# A helical minibinder against a Hirschia PH domain-containing protein

The binder covered a largely helical surface of a PH domain-containing protein from Hirschia. Leucines, prolines and a valine formed a nonpolar stretch there, bordered by acidic side chains and loops with exposed backbone.

Target sequence: MPKADMELDRWLKGLTQIIGEVLWRDWDPMDINEDPTSIDVYDPLVPGILRLLLNDAEPSEVADHLWKLEEEDLKLSVSQADTVDAANMLVNETHIYMDEHPQPNTYK

Starting binder, 91 residues: SKKRRNFMKKILIYERGFSKDDIKELKERYKKRLKDVEEELEELEEEEDEDEGKKSAEERKAEQRKKERLIALLRFNLKLIDKWLEELEEQ

Folding the sequences together gives this model.
Amino acid sequence: MPKADMELDRWLKGLTQIIGEVLWRDWDPMDINEDPTSIDVYDPLVPGILRLLLNDAEPSEVADHLWKLEEEDLKLSVSQADTVDAANMLVNETHIYMDEHPQPNTYK
Amino acid sequence: SKKRRNFMKKILIYERGFSKDDIKELKERYKKRLKDVEEELEELEEEEDEDEGKKSAEERKAEQRKKERLIALLRFNLKLIDKWLEELEEQ
């Protein structure tokens, strides 16, 4: 595998891990994060959020996405403030990650 | 544009793991986890009359609700993974 592709794959994996951690630690609409064996149960939701964040989504766009997951897919009643807080964390953590780890120039 | 579509294709591969085999392994892991949690819930529902009274009724009910929510989430995850596998096979 070309070295440049390995660098991009590693970079994406790191960001994916950060997003998954925020979802489990700070979002957690199912209220299950006291169980450490559940740390990966939100991971299937990461790709949709990763796509938004890589396309420079505003916090409000991320919050809208999370709200739809809560209401439509998980059938939950959740505080809008909690959803907005999680969205802000996702955007802030992504910005910190990208500042510390510039995206590799392998995307062609 | 072609450059944008190639980048989005790489994200789609990454969104579903690095390979079809990785996604299938994730599916099996969640299936096993779902089975285990369902068994734990059944056992919890059967524990009402333990001699020692290790859990109050409130604690037992809270634990049951948590396992029910985890079961619901795992079932949703499995449906999403199945949809991903269908999409990969269409390509």
């Amino acid at each position: 595998m070309p070295k440049a592709d390995m660098e991009l794959d590693r970079w994406l994996k790191g960001l994916t891990q950060i997003i998954g951690e925020v979802l489990w630690r700070d979002w957690d609409p199912m209220d299950i994060n006291e169980d450490p064996t559940s740390i990966d149960v939100y991971d299937p939701l990461v790709p949709g959020i990763l796509r938004l964040l890589l396309n420079d989504a505003e916090p409000s766009e991320v919050a809208d996405h999370l709200w739809k997951l809560e209401e439509e897919d998980l059938k939950l009643s959740v505080s809008q403030a909690d959803t907005v807080d999680a969205a802000n964390m996702l955007v802030n953590e992504t910005h910190i990650y990208m500042d510390e780890h510039p995206q590799p120039n392998t995307y062609k | 544009s072609k450059k944008r579509r190639n980048f989005m294709k790489k994200i789609l591969i990454y969104e579903r793991g690095f390979s079809k085999d990785d996604i299938k392994e994730l599916k099996e892991r969640y299936k096993k986890r779902l089975k285990d949690v369902e068994e734990e819930l059944e056992e919890l529902e059967e524990e009402e009359d333990e001699d020692e009274g290790k859990k109050s009724a409130e604690e037992r009910k809270a634990e049951q609700r948590k396992k029910e929510r985890l079961i619901a989430l795992l079932r949703f995850n499995l449906k999403l993974i199945d949809k991903w596998l269908e999409e990969l096979e269409e390509q």

All structures and binding changes were computed by a model, and none was measured. Each candidate was built on the best design so far, called the template, and compared with it. Substitutions always refer to the binder.

## Aromatic and charged contacts

The first candidate, Phe7Ala with Arg33Met, was predicted to underperform the template. Phe7, in helix 1, had rested against target Tyr107. Arg33, in helix 3, had paired with target Asp40 and hydrogen-bonded to the backbone of Thr37. Alanine lacks the ring and methionine the charge, but no reliable pose emerged to show which mattered.

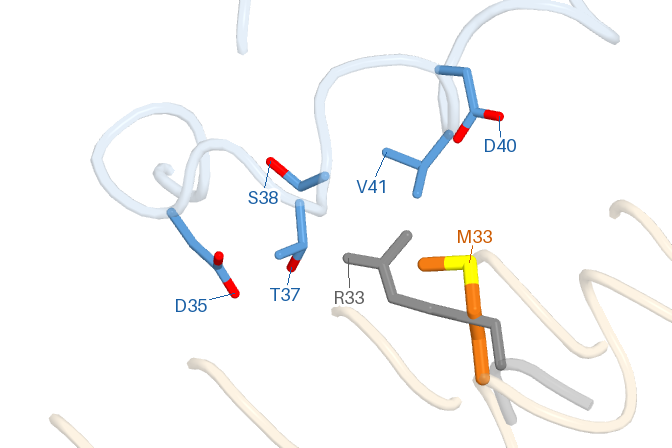
Arg33Met near target Thr37 and Asp40, with the old side chain gray, the new one orange and target residues blue. Here and below, any dashes link polar atoms that lie close in one sampled model; some don't hold up in repeat predictions, and the text doesn't count them.

Modelling suggested that Phe7Ile with Phe76Glu greatly loosened binding, and the complex could not be placed with confidence. Phe76, in helix 4, had lain against target Leu45, Asp73 and Leu74. A carboxylate probably suited neither the leucines nor the aspartate, although the change at position 7 may have contributed.

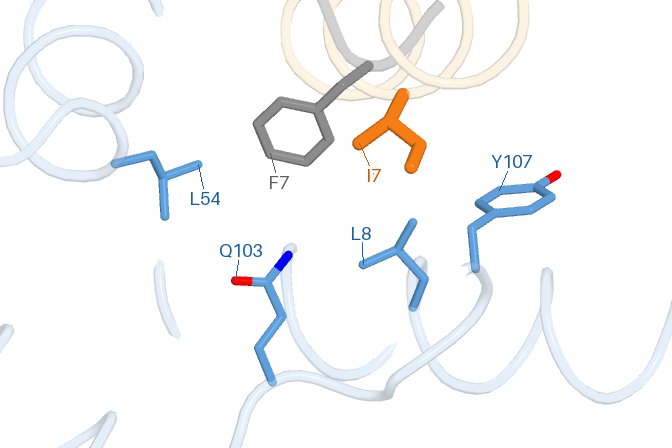
Phe7Ile beside target Leu8, Leu54, Gln103 and Tyr107.

Under Tyr14Glu, Glu15Ser and Arg33Val, the predicted interaction was disfavoured. In helix 2, Tyr14 had leaned on target Leu12 and Lys13, while Glu15 only grazed Pro47 and Arg51. The candidate gave up both an aromatic ring and the charge of Arg33, and its uncertain pose left the cause open.

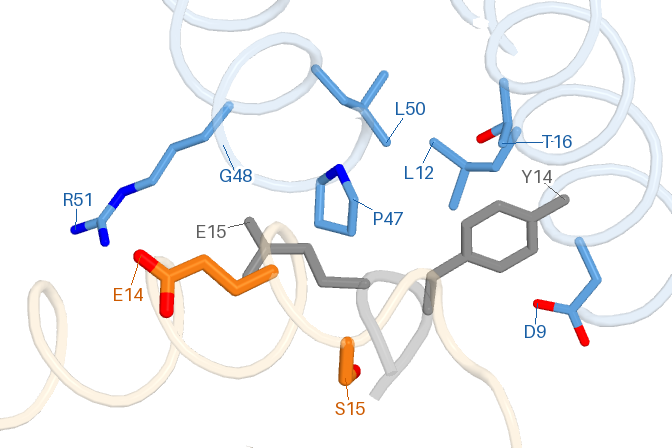
Tyr14Glu and Glu15Ser laid onto the template's pose, near target Leu12, Pro47 and Arg51.

Tyr30Trp, Arg33Phe and Phe76Ile together fell far below the template in predicted binding. Tyr30, in helix 3, had hydrogen-bonded to the backbone of target Asp40 and touched Pro44. Its hydroxyl, the neighbouring arginine and the ring at position 76 all went at once, and no dependable pose remained. The starting design stayed the template.

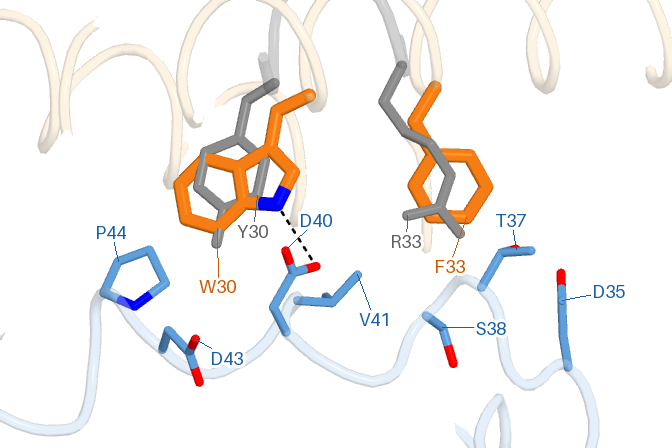
Tyr30Trp and Arg33Phe near target Thr37, Asp40 and Pro44.

## The loop around target Thr37, and the region near Leu8

With Leu70Tyr, in helix 4, the modelled complex bound much more tightly. Leucine had scarcely reached target Ile32 and Val41. Tyrosine lay against both, as well as Asp35 and Ser38, and hydrogen-bonded to Thr37 and the backbone of Thr37 and Ser38. A long ring with a polar tip apparently suited this partly nonpolar loop. Elsewhere, binder Phe7 met target Gln103, and binder Glu40 came near the like-charged target Asp35. This candidate became the template.

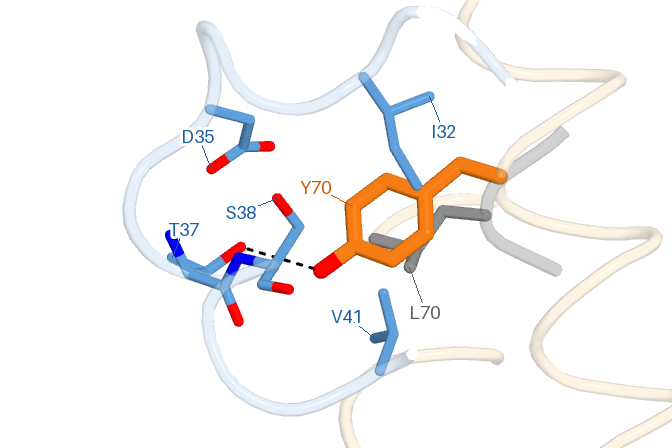
Leu70Tyr among target Ile32, Asp35, Thr37, Ser38 and Val41.

Arg33Leu was expected to disfavour the interaction strongly, and it yielded no trustworthy pose. In this template Arg33 had simply rested on target Thr37, so that contact hardly explained the size of the loss. A long, positive side chain may have mattered beside so acidic a surface.

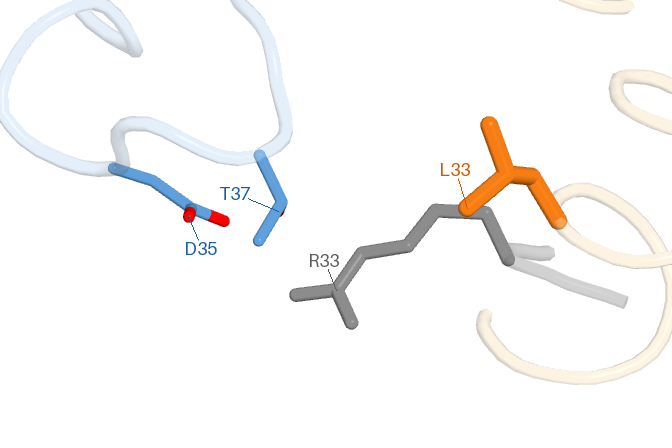
Arg33Leu next to target Asp35 and Thr37.

Ile11Arg roughly matched the template in the prediction and was not kept. From a binder loop, isoleucine had touched target Leu12 and Leu54, whereas arginine formed a salt bridge with Asp5 and lay along Leu8. The pose shifted and contacts from binder Phe7, Lys10 and Glu15 were lost, perhaps cancelling the benefit of the charge pair.

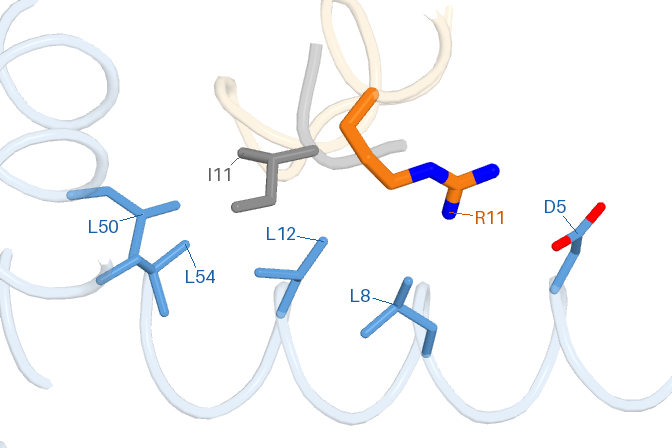
Ile11Arg near target Asp5, Leu8, Leu12 and Leu54.

The model indicated that Met8Phe with Tyr70Leu weakened binding sharply. In a shifted pose, position 8 in helix 1 exchanged target Asn55 for Arg51. Leu70 only brushed target Ile32, and the hydrogen bonds to the loop disappeared. Given the earlier result for Leu70Tyr alone, the reversal was the likely main cause.

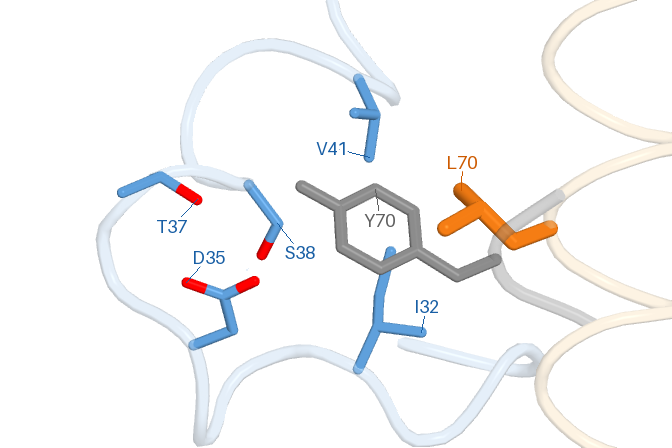
Tyr70Leu facing target Ile32, Thr37, Ser38 and Val41.

For Arg33Gln with Lys66Ala, the computed interaction was heavily disfavoured, with no settled pose. Lys66, in helix 4, had formed salt bridges with target Asp31 and Glu34, and Arg33 had contacted Thr37. Removing positive charge opposite an acidic loop was a plausible cause, though the substitutions could not be judged separately.

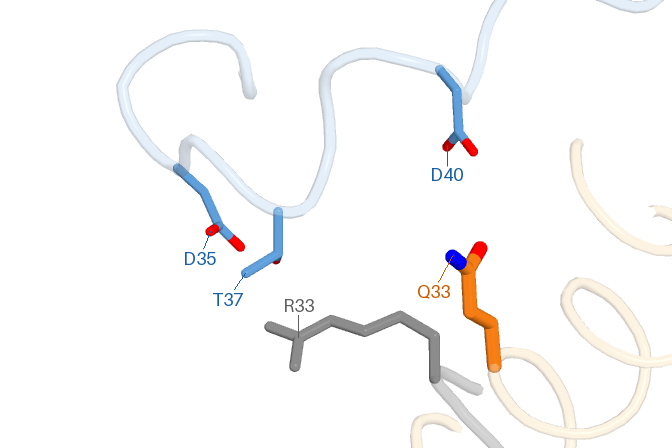
Arg33Gln near target Asp35, Thr37 and Asp40.

## Around target Pro44, Pro47 and Leu74

Tyr30Lys was predicted to perform far worse than the template. Lysine kept the hydrogen bond to the backbone of target Asp40 and added a salt bridge to its side chain, but left Pro44. The pose moved, and binder Arg29 and Arg69 lost their salt bridges to target Asp40 and Asp31, respectively. The new charge may have displaced an existing partner instead of adding to it.

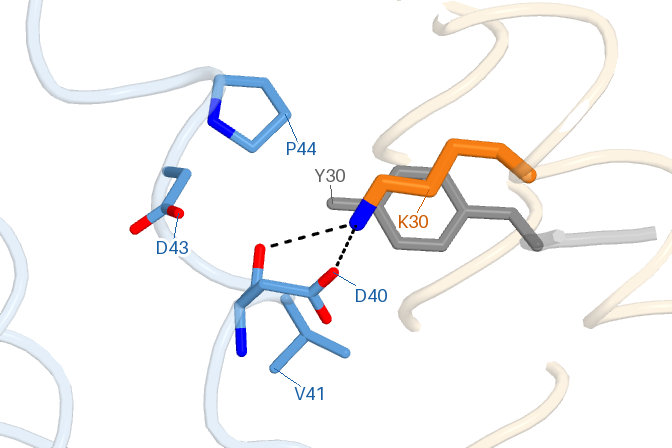
Tyr30Lys beside target Asp40, Val41, Asp43 and Pro44.

The calculation suggested that Arg33Ile, Leu74Met and Phe76Ala loosened binding greatly, leaving the pose unresolved. Binder Leu74, in helix 4, had made only marginal contact with target Val41. Loss of Arg33 and of the ring covering target Leu45 and Leu74 seemed likelier causes.

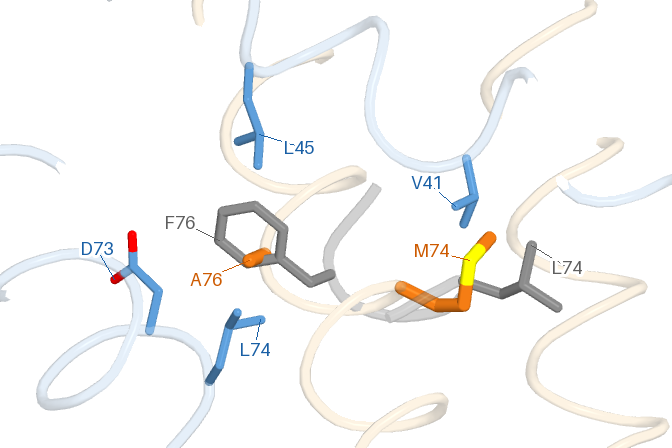
Phe76Ala and Leu74Met near target Val41, Leu45, Asp73 and Leu74.

Under Gly17Ile with Phe76Tyr, the predicted interaction was favoured. Glycine, in helix 2, had made no lasting contact, while isoleucine reached target Thr16, Pro47 and Leu50. Tyr76 preserved the ring's packing and added a hydrogen bond to target Asp73. As the pose shifted, binder Tyr14 and Phe18 met target Pro47 and binder Arg16 paired with target Asp9, while Lys10, Ile11 and Glu15 of the binder lost contacts. Either substitution could have helped, and both entered the template.

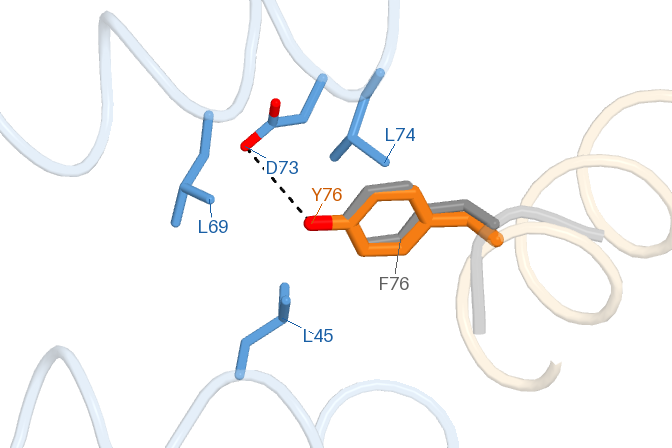
Phe76Tyr with target Leu45, Leu69, Asp73 and Leu74.

Lys3Phe, Tyr30Gln and Asn77Gln outperformed that template in the model. Phe3, in helix 1, reached target Thr106, where lysine had found no steady partner. Gln30 left target Asp40 and Pro44 to hydrogen-bond to the backbone of Val41. Gln77, in helix 4, retained asparagine's bond to that backbone and its contact with Pro44. Binder Leu26 now touched target Pro44, but Tyr76 lost its hydrogen bond. Neutral amides seemed to suit the exposed backbone, though no substitution could be credited alone. All three were carried forward.

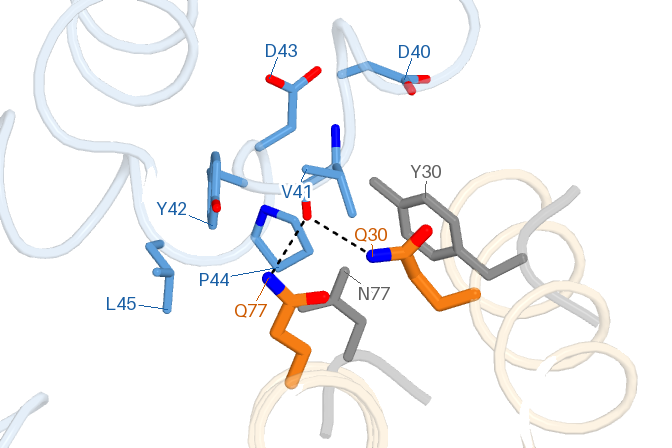
Asn77Gln and Tyr30Gln around target Asp40, Val41 and Pro44.

## Binder helices 1 and 4

Phe3Met, Phe7Asn and Leu80Phe made modelled binding much looser. The rings at positions 3 and 7 had contacted target Thr106 and Leu8, and neither replacement held a partner. In helix 4, Phe80 only skimmed target Pro44, much as leucine had. Lost packing along helix 1 was the probable explanation.

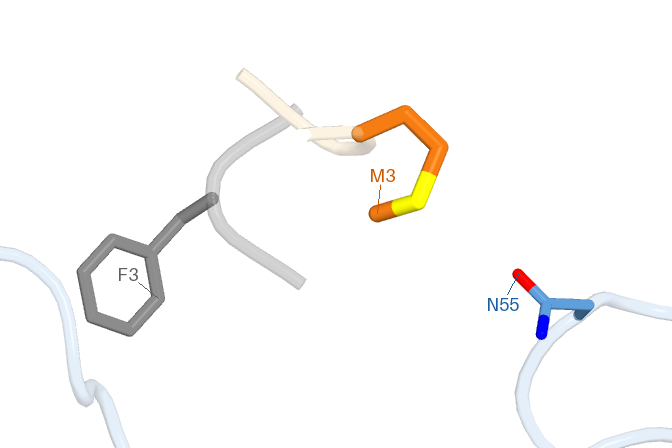
Phe3Met near target Asn55, with the template laid onto the candidate's pose.

Leu73Arg with Leu80Tyr was predicted to disfavour the interaction severely and gave no credible pose. Leu73, in helix 4, had nestled among target Met30, Tyr42 and Leu74, while Leu80 had been peripheral. Burying a charge among those side chains was probably costly, although the tyrosine's part was unknown.

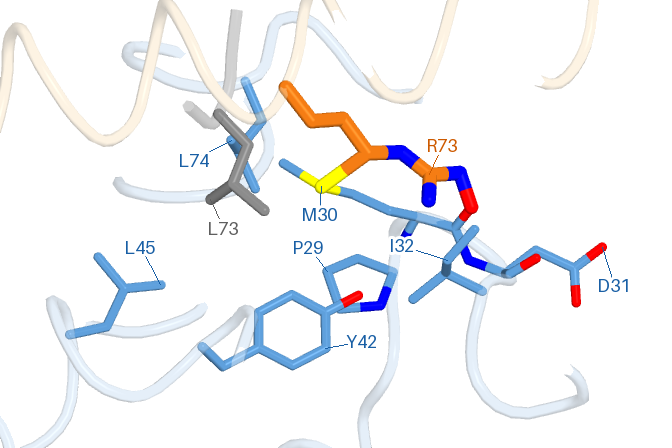
Leu73Arg among target Met30, Tyr42, Leu45 and Leu74.

Leu78Ile came out about level with the template in predicted binding and was not adopted. Neither side chain at this helix 4 position made steady contact with the target, consistent with the neutral result.

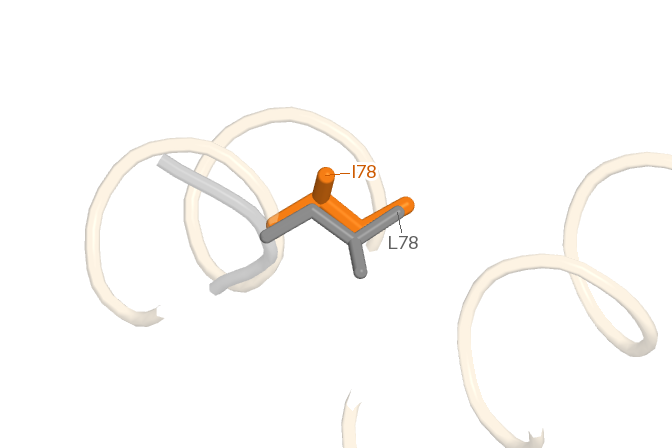
Leu78Ile, with no target residue close enough to be drawn.

## What the target surface wanted

The best design carried Lys3Phe, Gly17Ile, Tyr30Gln, Leu70Tyr, Phe76Tyr and Asn77Gln. It had a confidently modelled interface and was predicted to bind far better than the starting design.

Final binder: SKFRRNFMKKILIYERIFSKDDIKELKERQKKRLKDVEEELEELEEEEDEDEGKKSAEERKAEQRKKERYIALLRYQLKLIDKWLEELEEQ

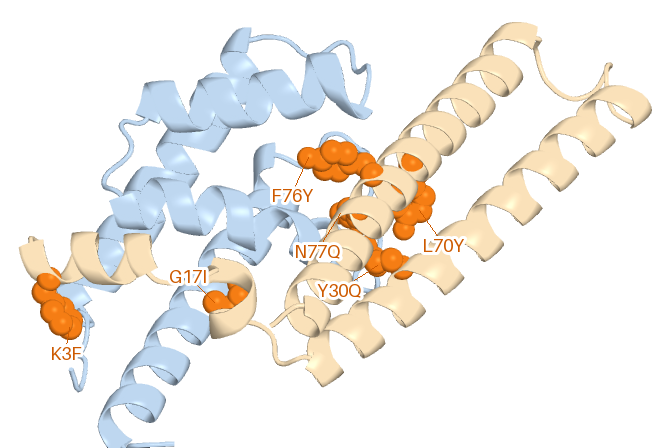
The final complex, with the target pale blue, the binder pale orange and side chains that differ from the start as orange spheres.

The predictions most clearly favoured tyrosine at binder position 70, against the target loop near Ile32, and retention of Arg33 near target Thr37 and Asp40. Every candidate that replaced this arginine fared worse.

Evidence from combined substitutions also favoured leucine at 73 and an aromatic ring at 76 over the patch around target Leu74. It supported isoleucine at 17 against target Pro47 and Leu50, neutral hydrogen-bond donors at 30 and 77 facing the backbone of target Val41, phenylalanines at 3 and 7, and lysine at 66 by the acidic loop.

The predictions argued against charges at 73 or 76, lysine at 30, and stripping the rings from helix 1. A new salt bridge brought no predicted gain where existing contacts were lost along with it.